A leucine on a loop of the target, an isochorismatase-like domain-containing protein from the grasses (Poaceae), lay amid side chains from all three CDRs of the starting nanobody. The structures and binding changes described here were all computed, and none was measured.

Target sequence: MAPPATTTTYTRYETRRRDPDPGKAALLVIDVQGHFASLAAPIMPAIASTVALCRGAGMPVVYTRHVDPPDAPRRARPLREWWPGDRIDAGTAAAELLPGAGRADGDLVVEKCTYSAFAGTGLEEALRGLGAEEVVVAGVMTNLCCETTARDAFVRGFRVFFSADATATASRDLHEATLANMAYGFAYIVDCERLEAALGKAAK

Starting binder, numbered sequentially along its chain: EVQLVESGGGLVQPGRSLTLSCAASGFPVRSYRTGWYRQAPGKQRELVAAIFGVLIQYADSVKGRFTISRDNAKNSIYLQMNSLRPEDTALYYCAARNLRTGETYWGQGTQVTVSS

Predicted starting complex, target first:
């Protein structure tokens, strides 16, 4: 019997076990925008559940939004060359954050123009100002913006938790490769069930 | 005890400028996402501008005309409103949101009326 096509288990990638500390953690919801609607739609329930769990535990929730500026800075040039027909322009429906991702009016939104949400942005300063020492990563695309941001967070000294079921990308192979690499040397892999077990105790 | 006190509202002609101030007490403004919301009669309250650290957000309708700033030493935030239009007429509220708890503190509001 084959497992359900949408089954994602963190246990295959649980090389290390740790609960996020809600007093020191922030949730990053990466690029859940109109441009990525087809990728985000299947995992929107997992994204919404992850946001609800983290917010309920008292964690700040930070959203990122990818926007390609008209005059690309140097840090964005390789991405624009790699994806020449795939721009996300300010003021378009493609650039808008999708409804249903649990965003509250007043949540931080960080604009970015390359894979890492840290590169050339105020994200690190904002996280430090929130007292964050840990990040939980959700959103799209697993192997691009999510992975690059997670790796960047790690080298900046943040402890990283990476969602297996609230991230998505173009293929299962790319998704699993990121999970394997993250689990090996960068992140504690989690899913909604694991987060509920960890953060449900804090809500008590 | 937390308080937010707005000042600087008034009646101004279209095209003129006005500066709103918000003095905070009972918490450090640097630790909160602070900003300005406005509500016109019969409409929902909407974000005008907000600041947290180096991150600044503006409503599309005010970009290029309004500037938010923060003075941590005076525990205050400001809204410089240039090129005012009749559509900017509203009650303007200062707000501070604790990003960990979601708790939001509101001022009483200051009226801005743009009319010839």
């Amino acid at each position: 019997m084959a497992p359900p096509a949408t089954t994602t288990t963190y246990t295959r990638y649980e090389t290390r076990r740790r609960d996020p500390d809600p007093g020191k953690a922030a949730l990053l919801v990466i690029d859940v925008q109109g441009h990525f609607a087809s990728l985000a739609a299947p995992i929107m329930p997992a994204i919404a559940s992850t946001v609800a769990l983290c917010r309920g535990a008292g964690m700040p929730v930070v959203y990122t939004r990818h926007v390609d500026p008209p005059d690309a800075p140097r840090r964005a040039r390789p991405l624009r060359e790699w994806w020449p027909g795939d721009r996300i322009d300010a003021g378009t429906a493609a650039a808008e954050l999708l409804p249903g991702a649990g965003r509250a009016d007043g949540d931080l939104v960080v604009e970015k123009c390359t894979y890492s949400a840290f590169a050339g942005t105020g994200l690190e300063e904002a996280l430090r100002g929130l007292g964050a020492e840990e990040v939980v990563v959700a959103g799209v695309m697993t192997n691009l913006c999510c992975e690059t941001t997670a790796r960047d967070a790690f080298v900046r000294g943040f402890r990283v938790f990476f969602s297996a079921d609230a991230t998505a990308t173009a293929s299962r192979d790319l998704h699993e490769a990121t999970l394997a690499n993250m689990a090996y040397g960068f992140a504690y892999i989690v899913d909604c069930e694991r987060l509920e077990a960890a953060l449900g105790k804090a809500a008590k | 005890e937390v308080q937010l006190v707005e000042s600087g509202g008034g009646l101004v002609q279209p095209g003129r400028s006005l500066t709103l101030s918000c003095a905070a007490s009972g918490f450090p403004v640097r630790s909160y996402r602070t900003g300005w919301y406005r509500q016109a009669p019969g409409k929902q309250r909407e974000l005008v501008a907000a600041i947290f650290g180096v991150l600044i957000q503006y409503a599309d309708s005010v970009k290029g005309r309004f500037t938010i700033s923060r003075d941590n030493a005076k525990n205050s935030i400001y809204l410089q409103m240039n090129s005012l239009r009749p559509e900017d007429t509203a009650l303007y509220y200062c707000a501070a949101r604790n990003l960990r708890t979601g708790e939001t503190y509101w001022g009483q509001g200051t009226q801005v009326t743009v009319s010839s």

That leucine was target L108, and the starting binder served as the first working design.

Honestly, the Q57G design looked like a large step backward in predicted binding. Binder Q57, in CDR2, had only grazed target R103, yet with glycine there the binder could not be placed reliably. So faint a contact did not explain the loss.

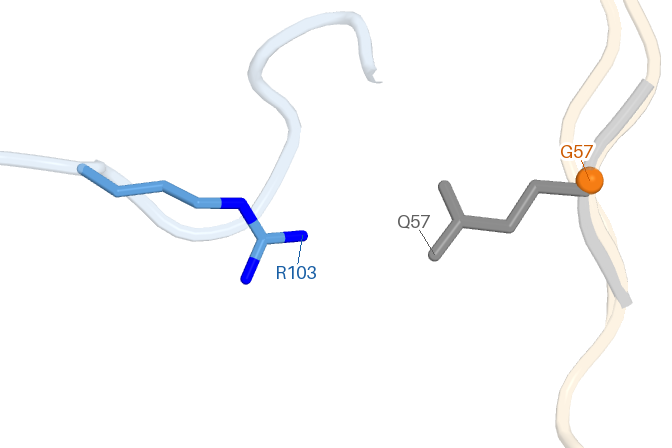
Q57G laid onto the earlier pose near target R103, with the old side chain gray, the new one orange and target residues blue. Only one of the repeated predictions is pictured each time, with dashes for its possible hydrogen bonds; the text counts only contacts that most of the models share.

Design L99G was predicted to be strongly affinity-lowering. In CDR3, binder L99 had rested against target L108 and L130. Glycine left no side chain to cover those leucines, which probably explains why no dependable pose emerged.

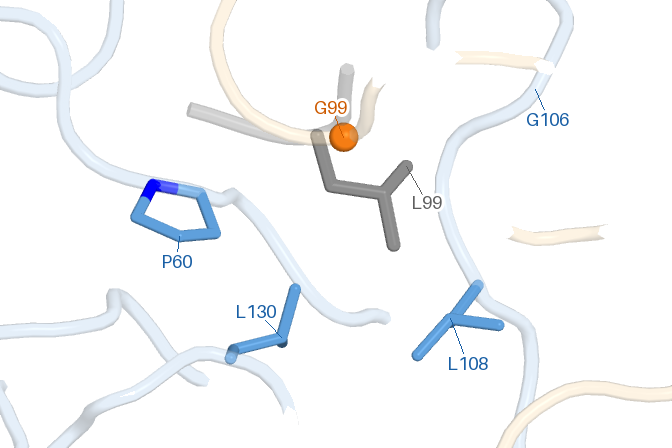
L99G beside target P60, G106, L108 and L130.

With G53Y built into CDR2, the target was expected to find the binder a tighter partner. The glycine had made no lasting contact, whereas tyrosine lay against target G129 and hydrogen-bonded to its backbone. A target glycine leaves its main chain accessible, which may suit a flat side chain with a polar tip. G53Y entered the working design.

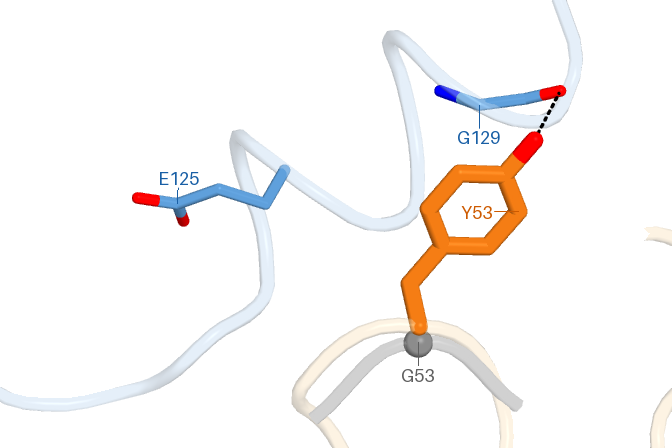
G53Y beside target E125 and G129.

For Q57A, modelled binding deteriorated sharply relative to the working design. Binder Q57 now lay against target V109, but alanine met target G106 and L108 in a shifted pose. Binder Y53 gained target A126, while binder R33 lost target L108, binder V54 lost target E125, and the salt bridge from framework D60 to target R65 broke. Glutamine may help hold the binder's orientation, so it stayed.

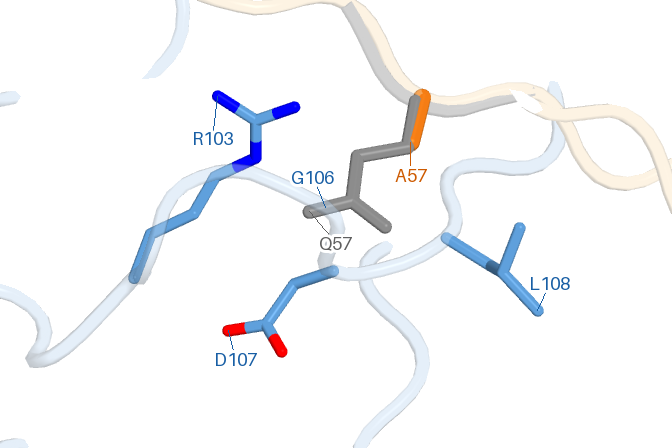
Q57A near target R103, G106, D107 and L108, with the old binder laid onto the new pose.

Once L99Y was introduced, binding was expected to decrease. Tyrosine kept the leucine's contacts with target L108 and L130 and added a hydrogen bond to the target G106 backbone. However, binder R33 and Y53 lost their hydrogen bonds to the target backbone, and binder V54 left target G122. The larger ring seemed to fit at its neighbours' expense.

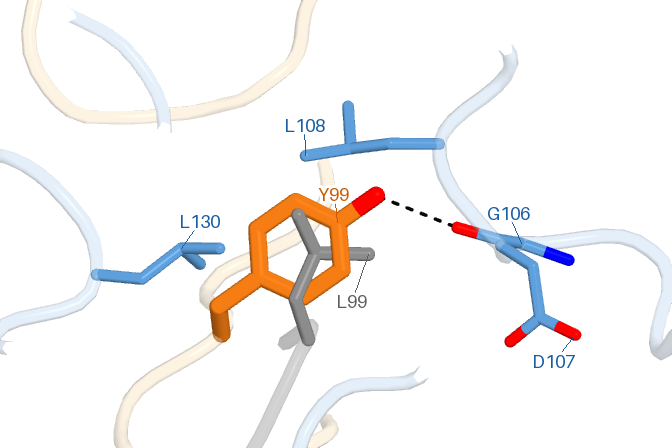
L99Y beside target G106, D107, L108 and L130.

The L55S design looked like a major setback in the predictions. Binder L55, in CDR2, had nestled among target L108, V110, G122 and A126, where a loop, a strand and a helix meet. Serine gave no trustworthy pose and was presumably too small and polar for that nonpolar patch.

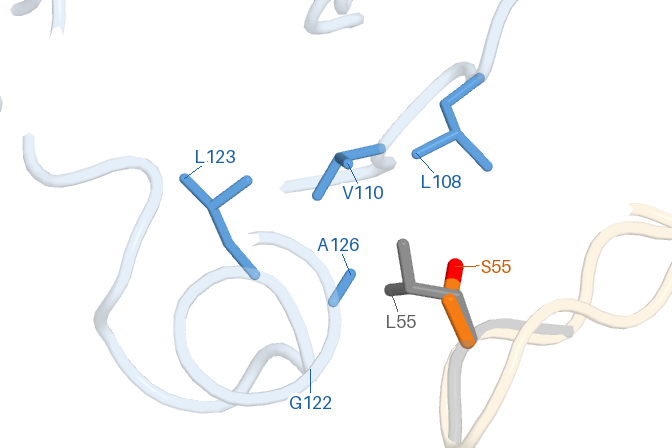
L55S laid onto the earlier pose among target L108, V110, G122, L123 and A126.

Design R33Y was computed to lower affinity severely. Binder R33, in CDR1, had touched target G106 and L108 and hydrogen-bonded to the G106 backbone. Tyrosine touched both without making the bond, so either the missing bond or the rigid ring could have been responsible.

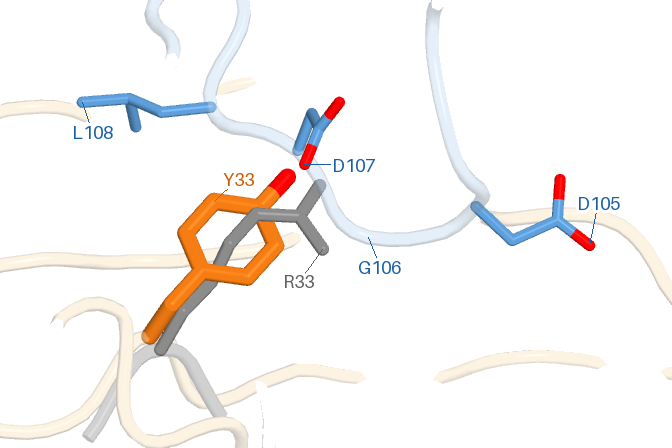
R33Y beside the target loop from D105 to L108.

With F52Y in CDR2, the target was predicted to find the binder a looser partner. Both rings lay against target L108, A126 and L130, and tyrosine added a hydrogen bond to the L130 backbone. Meanwhile, binder R33 lost its packing against target G106, and binder Y53 its bond to target G129. Accommodating the hydroxyl apparently cost more than it returned.

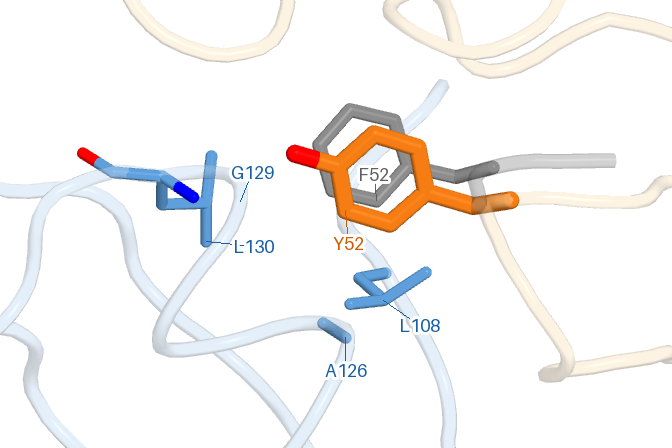
F52Y beside target L108, A126, G129 and L130.

For R33L, predicted binding persisted about unchanged, and the working design kept its arginine. Leucine retained target L108 but gave up both the packing and the hydrogen bond at target G106. That bond thus appeared dispensable, suggesting that the ring had been the trouble with R33Y.

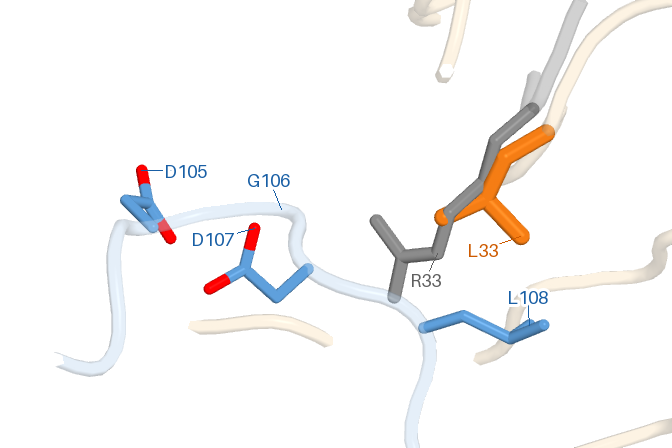
R33L beside target D105, G106, D107 and L108.

Once R100Y was made, binding was expected to fall steeply. Binder R100, in CDR3, had leaned on target P60 and hydrogen-bonded to the backbones of target P22, G23 and L130. Arginine can donate to several carbonyls at once, as tyrosine cannot, which may be why this design found no convincing placement.

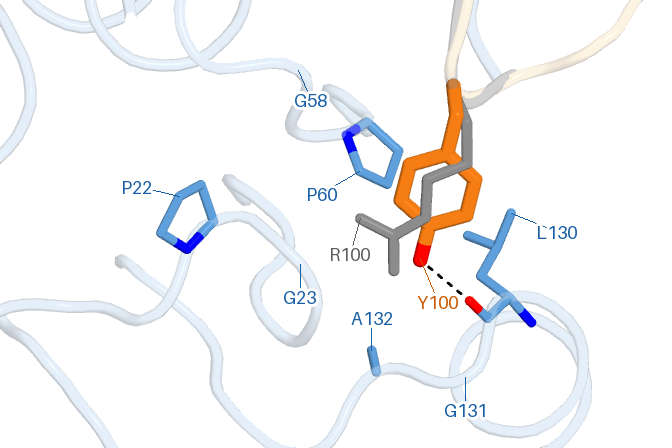
R100Y near target P22, G23, G58, P60 and L130.

Honestly, L99K looked like a long step backward in computed binding. The leucine's contacts with target L108 and L130 gave way to an uncertain pose. Lysine probably brought a charge onto a surface that offered little to compensate for burying it.

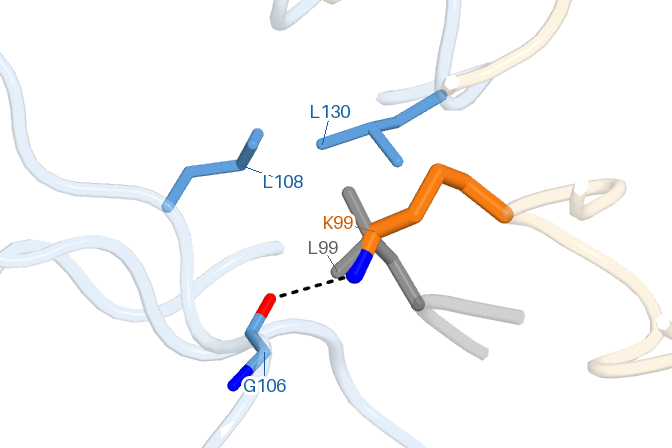
L99K beside target G106, L108 and L130.

Design R100I was predicted to be affinity-lowering. Isoleucine touched target L130, but its side chain could make none of the arginine's hydrogen bonds. Binder R33 and Y53 also lost their bonds to the target backbone, although binder R97 moved clear of the like-charged target R55. Nonpolar contact seemed a poor substitute for the arginine's polar network.

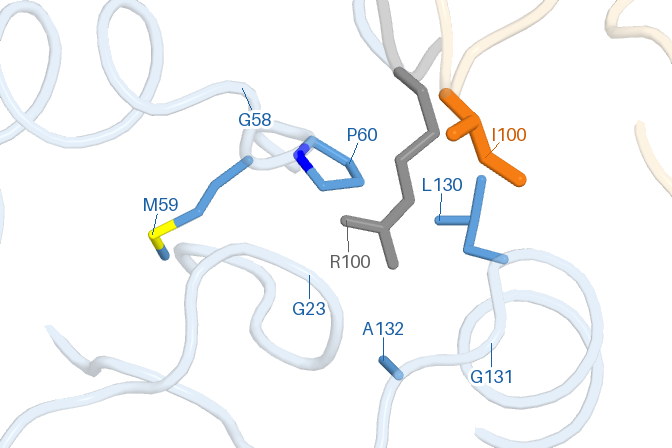
R100I near target G23, G58, P60 and L130.

With R97Y engineered into CDR3, the binder was expected to be a tighter partner. Binder R97 had touched target G106 and formed a salt bridge with target D107, but sat close to the positive target R55. Tyrosine kept the G106 contact and hydrogen-bonded to D107, while binder R100 gained a bond to the target G58 backbone. Removing repulsion while still engaging the aspartate plausibly helped, and R97Y joined G53Y in the working design.

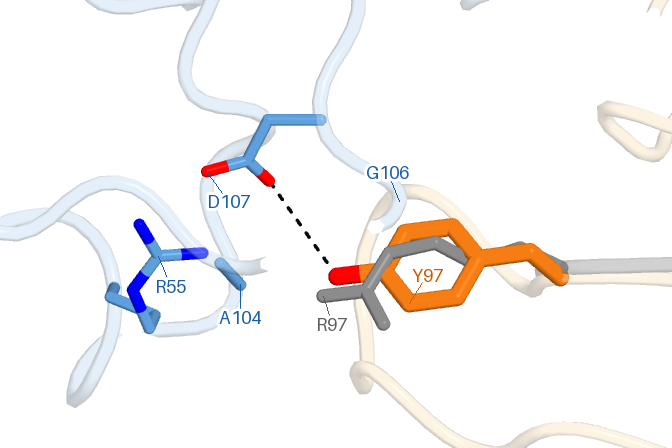
R97Y beside target R55, A104, G106 and D107.

For Y97Q, modelled binding deteriorated greatly against this new working design. Glutamine still touched target G106 but lacked the bond to target D107, and binder R100 lost its bond to target G58. A neutral side chain alone appeared insufficient, so the tyrosine's reach and shape probably mattered too.

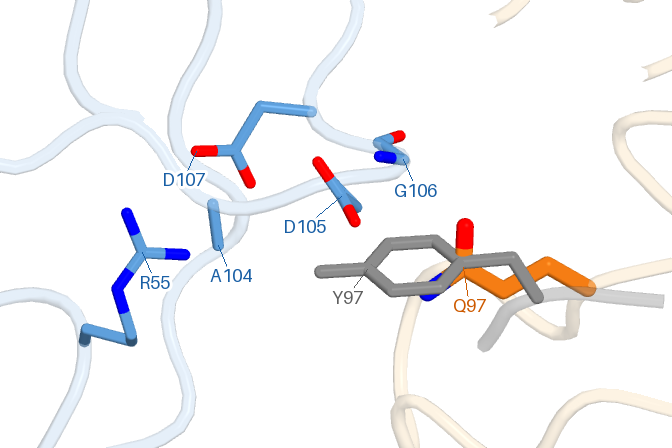
Y97Q near target R55, A104, G106 and D107.

Once R33N was introduced, binding was expected to increase greatly. Asparagine kept the arginine's hydrogen bond to the target G106 backbone and its contact with target L108, though it no longer packed against G106. Binder Y97 gained target A104, while binder Y53 lost a contact with target E125. A compact, neutral side chain making the same bond may have let the loops settle together. R33N was carried forward.

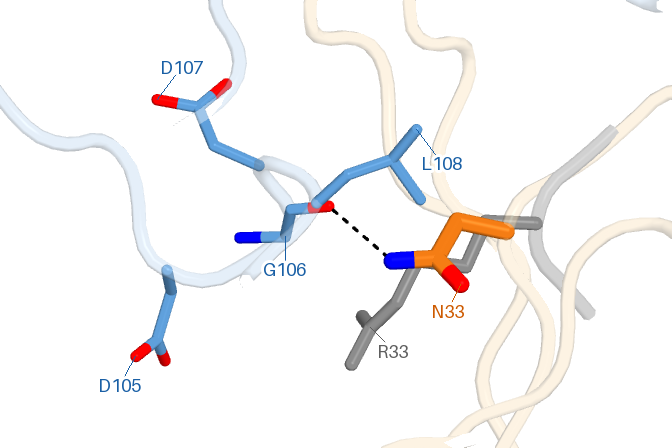
R33N beside target D105, G106, D107 and L108.

The F52L design looked like a large step backward in predicted affinity. Phenylalanine had spanned target L108, A126 and L130, whereas leucine reached only L108. Binder Y53 and L99 picked up target A126 and P60, respectively, but binder N33 lost target L108 and binder Y97 lost target A104. Taken with F52Y, this suggested a preference for a broad, wholly nonpolar ring.

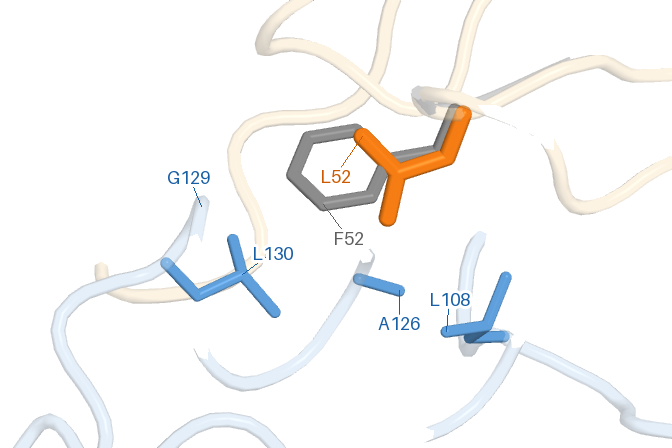
F52L beside target L108, A126, G129 and L130.

Design N33F was computed to be strongly affinity-lowering. Asparagine had bonded to target G106 and touched target L108, but phenylalanine yielded no reliable pose. As with tyrosine here, an aromatic ring was probably too bulky against this loop.

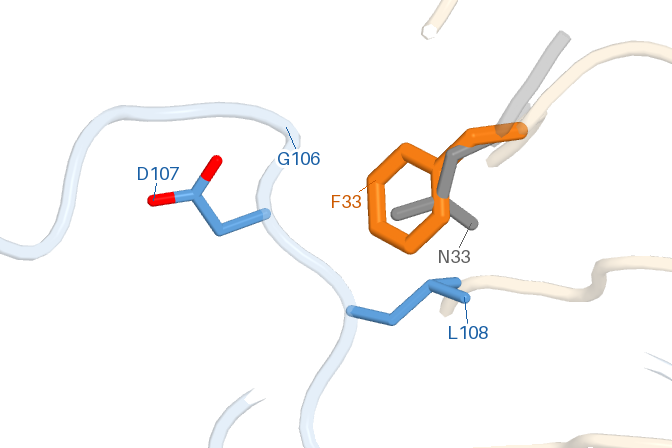
N33F beside target G106, D107 and L108.

The best design overall carried R33N/G53Y/R97Y. Its predicted binding was far better than that of the start, and its interface was modelled with confidence.

Final sequence: EVQLVESGGGLVQPGRSLTLSCAASGFPVRSYNTGWYRQAPGKQRELVAAIFYVLIQYADSVKGRFTISRDNAKNSIYLQMNSLRPEDTALYYCAAYNLRTGETYWGQGTQVTVSS

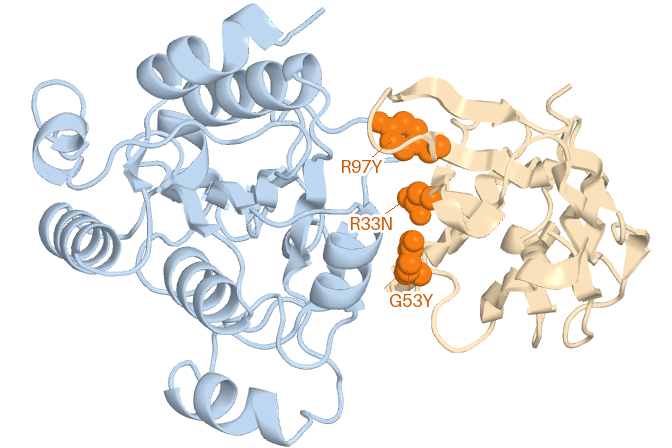
The whole final complex, with the target pale blue, the binder pale orange and the R33N/G53Y/R97Y side chains as orange spheres.

Against this target, the predictions favored a nonpolar core of binder F52, L55 and L99 around target L108, extending to target V110, A126 and L130. Around that core they favored hydrogen bonds to the target backbone, from a compact asparagine at binder position 33, a tyrosine at 53 and an arginine at 100. Binder position 97 did best with tyrosine, which engaged target D107 without setting a positive charge beside target R55. Binder Q57 was worth keeping despite its modest contacts.

On the binder, the predictions disfavored aromatic rings at 33, very small residues at 55, 57 or 99, lysine or tyrosine at 99, glutamine at 97, and the replacements tried for F52 and R100. They also disfavored changes that added a hydrogen bond in the core while disturbing those around it.